Tuning a minibinder against a Pyrenophora BTB domain-containing protein

Our target is a BTB domain-containing protein from Pyrenophora: MATNTPKKAAIMSYSPSSFLTVRVGKKNPQEFLLHEGIICARSGFFHRAMNGNWAETDQRLVTLPEDDKKVVALYVNIIYTNNIIERSTFEQDCPTHQDQILTLTKLYIFAEKMMDKGAKNKTIETLLRVIKAHSNVKGNLPNGVAVEFMYANTLKGSCGRRLMVDLWYNSNADILADILAESEIICKDFFIDLIRASSLQRPVNQRNIALISKVDMYYEV

We start from this 92-residue minibinder: MSLRELFKEYKELDTKPDTKEVVLKKINIAKKIDENADEFSIDEVVDAFFGDSNVDKKNAKKYGKIMKKGIRSAAREVLKDLEKLYKKLLKK

Co-folded model of the target and the binder:
């Protein structure tokens, strides 16, 4: 039985032993040795990097000096297992609920950088699952750090922005007022989107996060 | 027409297909909000967002102050999007 048959193997995978090194970070970089065919079939970023006339093609090395090692490790887990949390160090690396939300937000942004729609959608699914698991706990929603990270790294109209807004729009107003009164890091665009959603959009008919059951509303097609 | 009523009218229109007529009506509502943004009281803003909700009055007032600062900008962003859509509809 063949052990190297990924379900999304690229058509351009002509060298079965071909590997790509991904080096992440600056001072203490972590290297990931990955099957070129698998990552290039999934990621538009790596597909372009390895099919261009670039230094990466010659050295079989892609460097990501500004990226978070923990986030890249989760992305690699998606590529090989189609899961984020299962059998990973996620819970150990992210001991608090807000650490988990922020890390998944960073993973969403990294998946966008990788031009990997499937990873973006998987991350949204996982983020909602994490939030729903704590739906009765104060502080279960993305805090200002996670919201600002999403907004600082996305364009107007992105699915990730809509998710952040919908999560807060469906929250108890007391929680929202407390966050808004204390946060000066959240950009104006989030508040504009929140006002639009609460006043000038079709009602979601949900005031409870547990009722956000249609995850695909936030998928890219 | 109160801010609450403007929100309600807009939301009902937003359940309909974006025909030329519907989009124009949405534009007119957003313009009314923009034109009157400084004149809405905090109590009117609170009523528009929380009307029938059983929300702590202290927190509702804090939320209303924040939202009042952003109402004009929100209306103008909606107008920008609607005017682009209207131009596309006129070309057909």
């Amino acid at each position: 039985m063949a052990t190297n048959t990924p379900k999304k193997a690229a058509i351009m995978s002509y060298s079965p032993s071909s590997f790509l090194t991904v080096r992440v970070g600056k001072k203490n970089p972590q290297e990931f040795l990955l099957h070129e065919g698998i990552i290039c079939a999934r990621s538009g970023f790596f597909h372009r990097a390895m099919n261009g006339n670039w230094a990466e093609t010659d050295q079989r090395l892609v460097t990501l000096p500004e990226d978070d090692k923990k986030v890249v490790a989760l992305y690699v887990n998606i590529i090989y297992t189609n899961n984020i949390i299962e059998r990973s160090t996620f819970e150990q690396d992210c001991p608090t609920h807000q650490d988990q939300i922020l890390t998944l937000t960073k993973l969403y942004i990294f998946a966008e950088k990788m031009m990997d729609k499937g990873a973006k959608n998987k991350t949204i699914e996982t983020l909602l699952r994490v939030i729903k698991a704590h739906s009765n706990v104060k502080g279960n929603l993305p805090n200002g750090v996670a919201v600002e990270f999403m907004y600082a790294n996305t364009l107007k109209g992105s699915c990730g922005r809509r998710l952040m807004v919908d999560l807060w729009y469906n929250s108890n107003a007391d929680i929202l007022a407390d966050i808004l009164a204390e946060s000066e890091i959240i950009c104006k665009d989030f508040f504009i989107d929140l006002i639009r959603a609460s006043s000038l959009q079709r009602p979601v008919n949900q005031r409870n996060i547990a009722l956000i059951s249609k995850v695909d509303m936030y998928y890219e097609v | 027409m109160s801010l609450r009523e403007l929100f309600k009218e807009y939301k009902e229109l937003d359940t309909k297909p974006d025909t030329k007529e519907v989009v124009l009506k949405k534009i007119n509502i957003a313009k009314k909000i923009d034109e009157n943004a400084d004149e809405f009281s905090i109590d009117e803003v609170v009523d528009a967002f929380f009307g029938d909700s059983n929300v702590d009055k202290k927190n509702a007032k804090k939320y209303g102050k924040i939202m009042k600062k952003g109402i004009r900008s929100a209306a103008r962003e909606v107008l920008k999007d609607l005017e682009k859509l209207y131009k596309k509809l006129l070309k057909k």

The site is largely helical. The target offers hydrophobic side chains, including L176, L180, I192, I195 and L200, with charged ones such as K156, D174 and R196 around them. Every target residue we discuss is numbered above 150, so lower numbers belong to the binder. Each round mutates the best design so far, which we call the reference. All structures and effects on binding are computed rather than measured, and may be mistaken.

Round one tries K62→F in binder helix 4, where the lysine only grazes target A177, D178 and A181. This is predicted to impair binding. No reliable placement on the target emerges, but a lysine may simply suit the neighborhood of acidic D178 better than an aromatic ring.

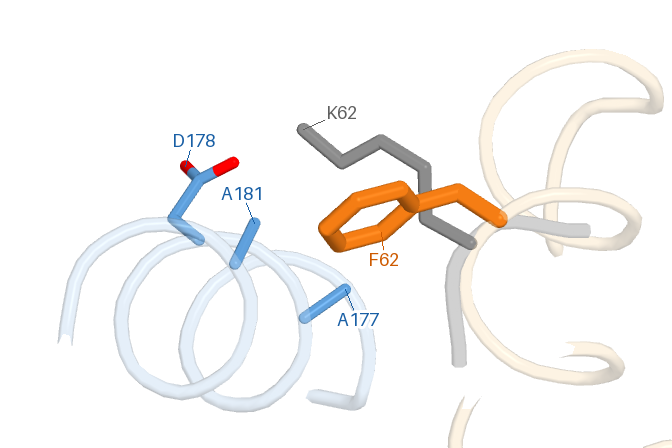
K62→F laid onto the reference pose near target A177, D178 and A181, with the old side chain gray, the new one orange and target residues blue. Only one of the repeated predictions is pictured each time, with dashes for its possible hydrogen bonds; the description keeps to bonds found in a majority of the models.

Round two makes T15→D in helix 1, at the edge of target R202. Predicted binding is essentially unchanged. The aspartate lies against R202 and forms a salt bridge, perhaps too peripheral to repay the loss of surrounding water. We keep threonine.

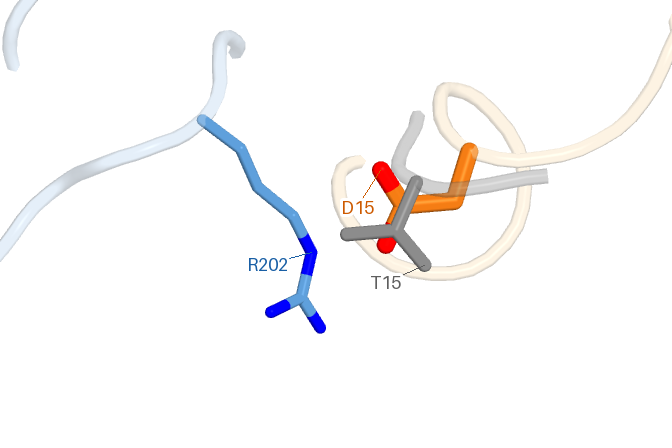
T15→D beside target R202.

Round three pairs F7→L in helix 1 with A74→G in helix 4. F7 rests on target S199 and L200, and A74 on I195. The variant is expected to be a weaker binder. Its placement is uncertain; both mutations remove nonpolar surface, so either could be responsible.

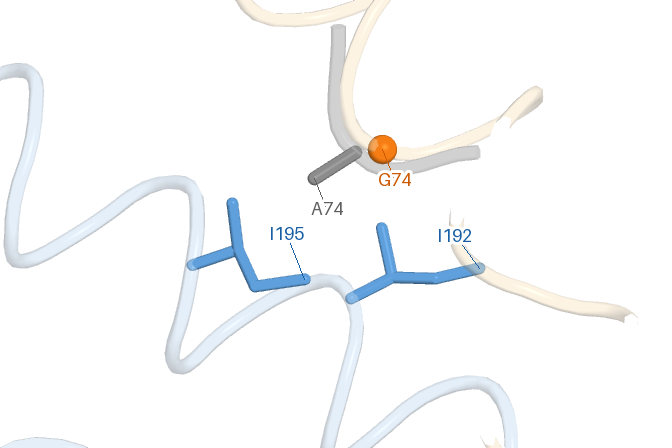
A74→G with target I192 and I195.

Round four brings S73→Y and E77→Y to helix 4. Both original residues touch target I192, and E77 makes a salt bridge with K156. The pair is predicted to diminish binding. There is no trustworthy complex to inspect, though added bulk and lost charge are plausible causes.

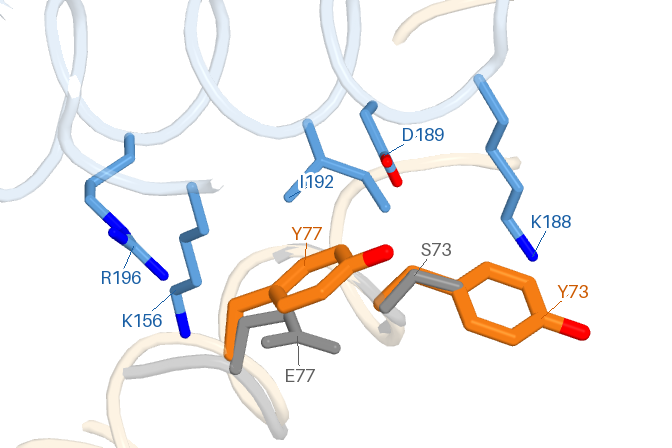
S73→Y and E77→Y laid onto the reference pose, with target K156, K188, D189, I192 and R196.

Round five combines V55→T, in the binder loop that touches target A173, with S73→K, against I192. Expected affinity stays about level, and neither is kept. The binder shifts: T55 only brushes D174, while K73 still meets I192. D14 gains contact with R202, but N59 loses D174 and E77 loses I192, so the changes may cancel.

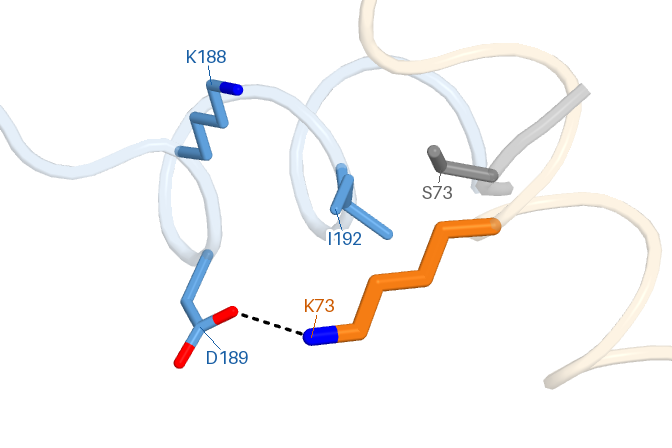
S73→K with target K188, D189 and I192.

In round six we have Y63→H and E77→R, both in helix 4. Y63 lies against target L176 and L180, while E77 pairs with K156 and touches I192. These mutations are expected to reduce affinity. The binding geometry is unresolved, but histidine offers less hydrophobic surface, and arginine could repel K156.

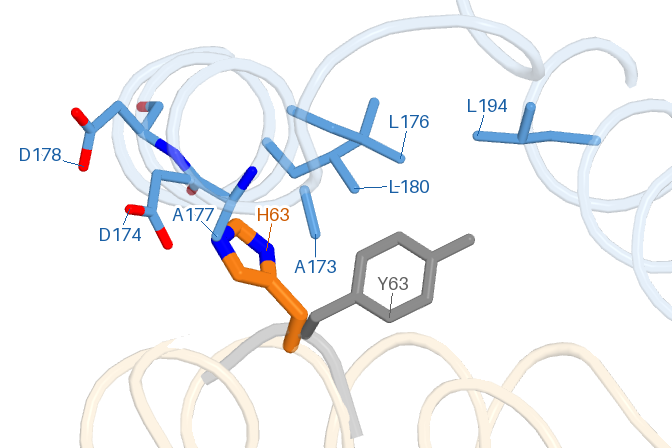
Y63→H laid onto the reference pose, with target residues including L176, L180 and L194.

Round seven reverses a charge with K11→E in helix 1, where lysine contacts target S199 and Q201. This is predicted to impair binding. No dependable arrangement emerges, and those two uncharged partners do not explain the preference.

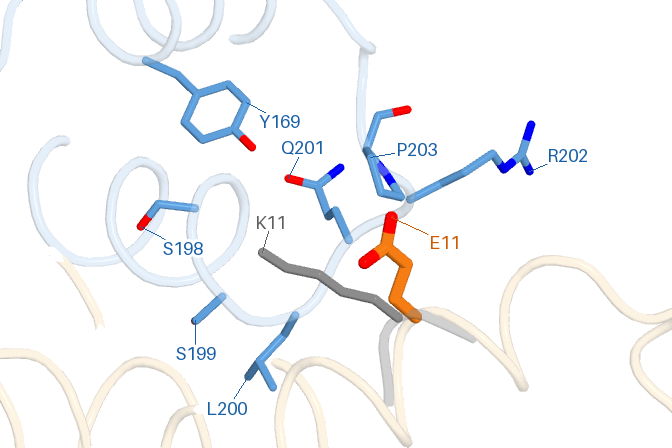
K11→E laid onto the reference pose, with target residues including S199 and Q201.

Round eight joins D14→E, in helix 1 and just within reach of target L200, Q201 and R202, to A74→R, against I195. We get what is expected to be a weaker binder. It cannot be placed with certainty; arginine may be too large for the space alanine occupies.

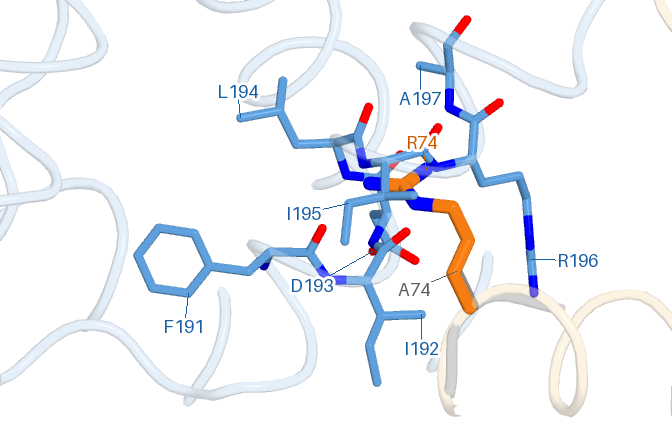
A74→R laid onto the reference pose, with target residues F191 through A197.

Round nine repeats D14→E near R202, now with S73→N beside I192. Predicted affinity hardly moves, so the starting design remains our reference. E14 makes a backbone hydrogen bond with R202, N73 keeps I192, and A74 picks up R196. Since E14 is tolerated here, A74→R looks the likelier problem in round eight.

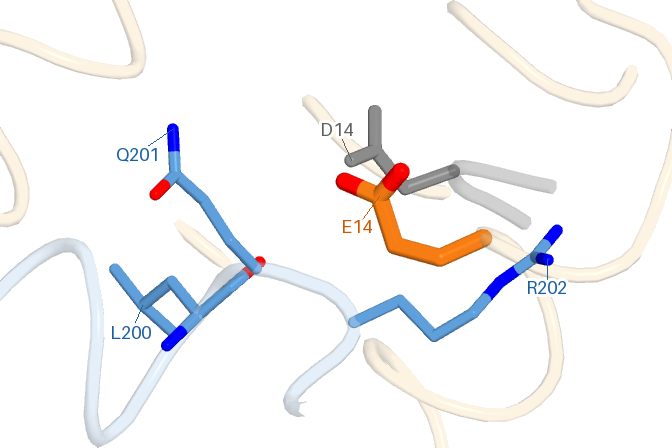
D14→E with target L200, Q201 and R202.

Round ten adds a methyl group with G70→A in helix 4, where glycine scarcely reaches target I195. This is predicted to boost binding greatly, and the variant becomes the reference. A70 settles against F191 and I192, and the binder shifts. D14 meets R202, F50 meets A177, and S53 hydrogen-bonds to the A173 backbone, while V55 leaves A173 and N59 leaves D174. The methyl probably fills a hydrophobic gap, and may also steady the helix.

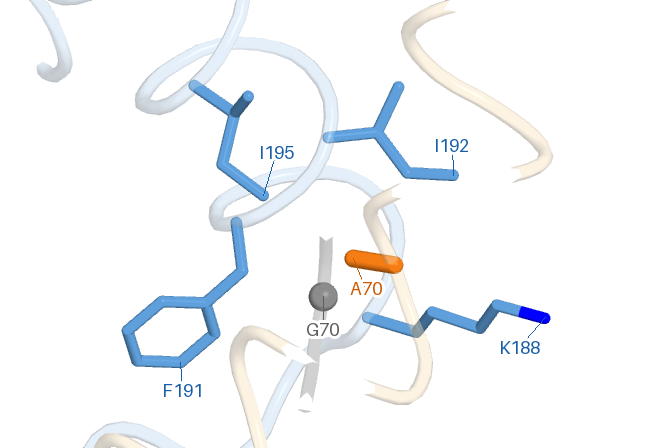
G70→A with target K188, F191, I192 and I195.

Round eleven tries I33→W in helix 2, marginally touching target L200, and I66→T in helix 4, which now rests on F191. Together they are expected to reduce affinity sharply. Without a reliable complex, we can only suspect crowding by tryptophan or a poor match between polar threonine and F191.

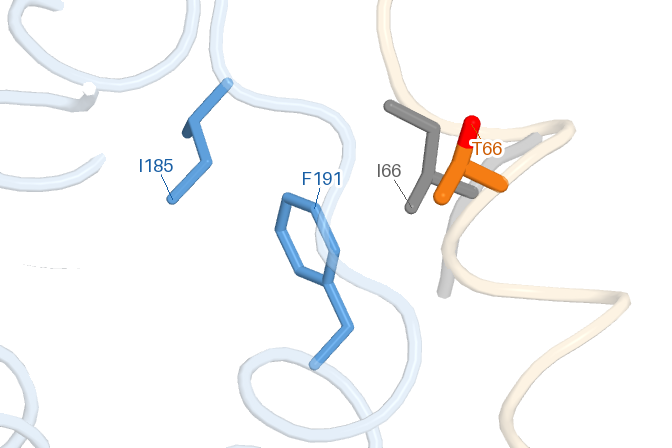
I66→T with target I185 and F191.

Round twelve makes Y63→I and A70→G. In the reference, Y63 contacts target L180, A181 and F191 and hydrogen-bonds to the backbones of L180 and I185; A70 contacts F191 and I192. The pair is predicted to impair binding severely. I63 reaches only A177, G70 just skims I195, and F50 and S53 lose contacts too. Round ten suggests that glycine is costly, so the share due to losing tyrosine is unclear.

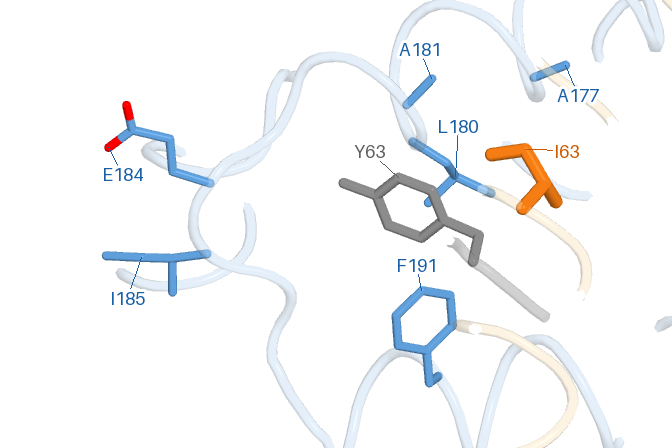
Y63→I with target residues including A177, L180, I185 and F191.

Round thirteen combines K11→T, beside target S199, with M67→Y in helix 4, where methionine nestles among F191, L194 and I195. The result is expected to be a much weaker binder. Its position is uncertain. A rigid ring may fit poorly where flexible methionine sits, though replacing K11 was also unfavorable earlier.

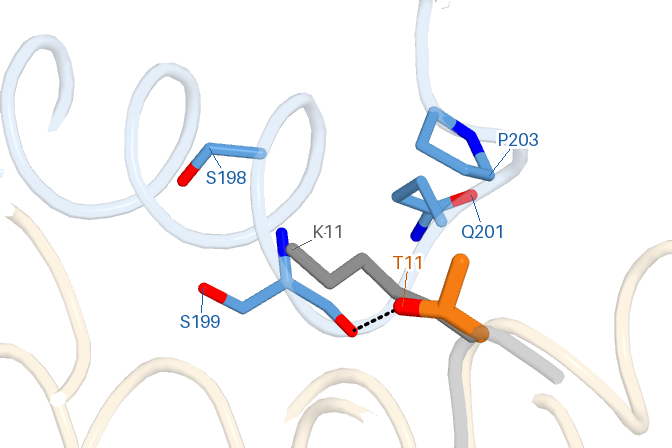
K11→T with target S198, S199, Q201 and P203.

Round fourteen introduces F49→L in helix 3, now only grazing target S198 and S199, and V55→S in the loop, now against I175 and A177. This is predicted to improve binding, and both mutations enter the reference. L49 makes little contact. S55 keeps A177, hydrogen-bonds to the backbones of L176 and A177, and pairs backbone to backbone with D174. N54 also bonds to D174, while S53 loses its bond to A173. This polar network is a plausible source of the gain, although neither mutation is tested alone.

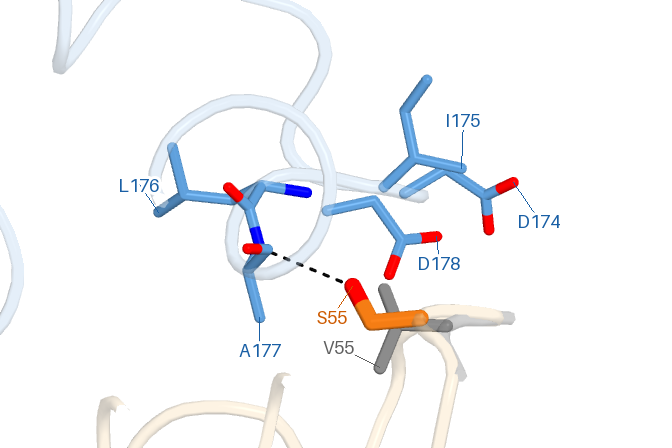
V55→S with target residues D174 through D178.

Round fifteen tests F7→Y, against target S199 and L200, with S55→Q, in that network around D174, L176 and A177. The combination is predicted to diminish binding substantially. No convincing complex emerges. Glutamine may be too long for serine's hydrogen bonds, or the tyrosine hydroxyl may fit poorly.

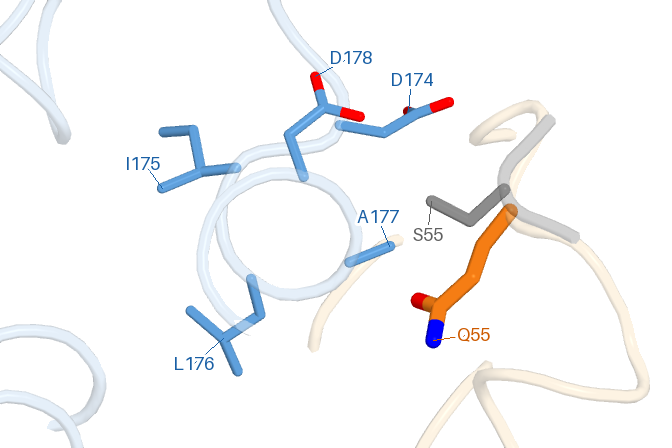
S55→Q with target residues D174 through D178.

The best design therefore comes from round fourteen and carries F49→L, V55→S and G70→A. Its interface is modelled with confidence, and it is expected to be a far stronger binder than the start: MSLRELFKEYKELDTKPDTKEVVLKKINIAKKIDENADEFSIDEVVDALFGDSNSDKKNAKKYGKIMKKAIRSAAREVLKDLEKLYKKLLKK

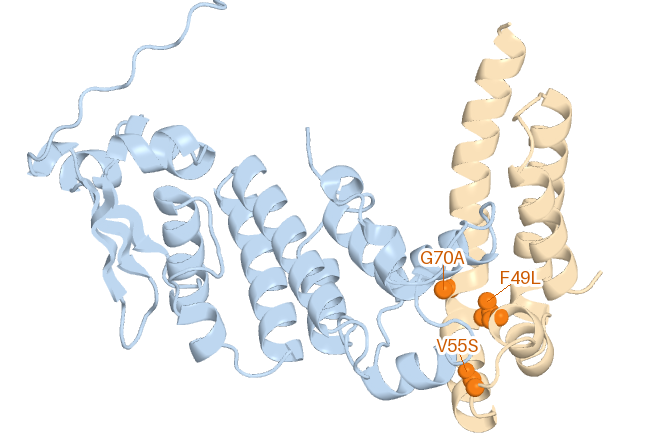
The final complex, with the target pale blue, the binder pale orange and side chains that differ from the start as orange spheres.

So what does this target want? The predictions favor a closely fitted hydrophobic face on binder helix 4: Y63, I66, M67, A70 and A74 against target L180, F191, I192, L194 and I195. Alanine over glycine at 70 is the clearest lesson. Alongside, binder F7, Y10 and V78 cover L200, acidic E77 and D81 meet the basic patch of K156 and R196, and a small polar residue at 55 engages the target backbone.

The predictions disfavor phenylalanine at 62 and glutamate at 11. Less directly, paired mutations argue against glycine or arginine at 74, replacing the hydrophobic residues at 7, 63, 66 and 67, removing the acid at 77, or lengthening S55. Position 73 appears to accept different polar side chains, and an extra salt bridge to target R202 brings no evident predicted gain.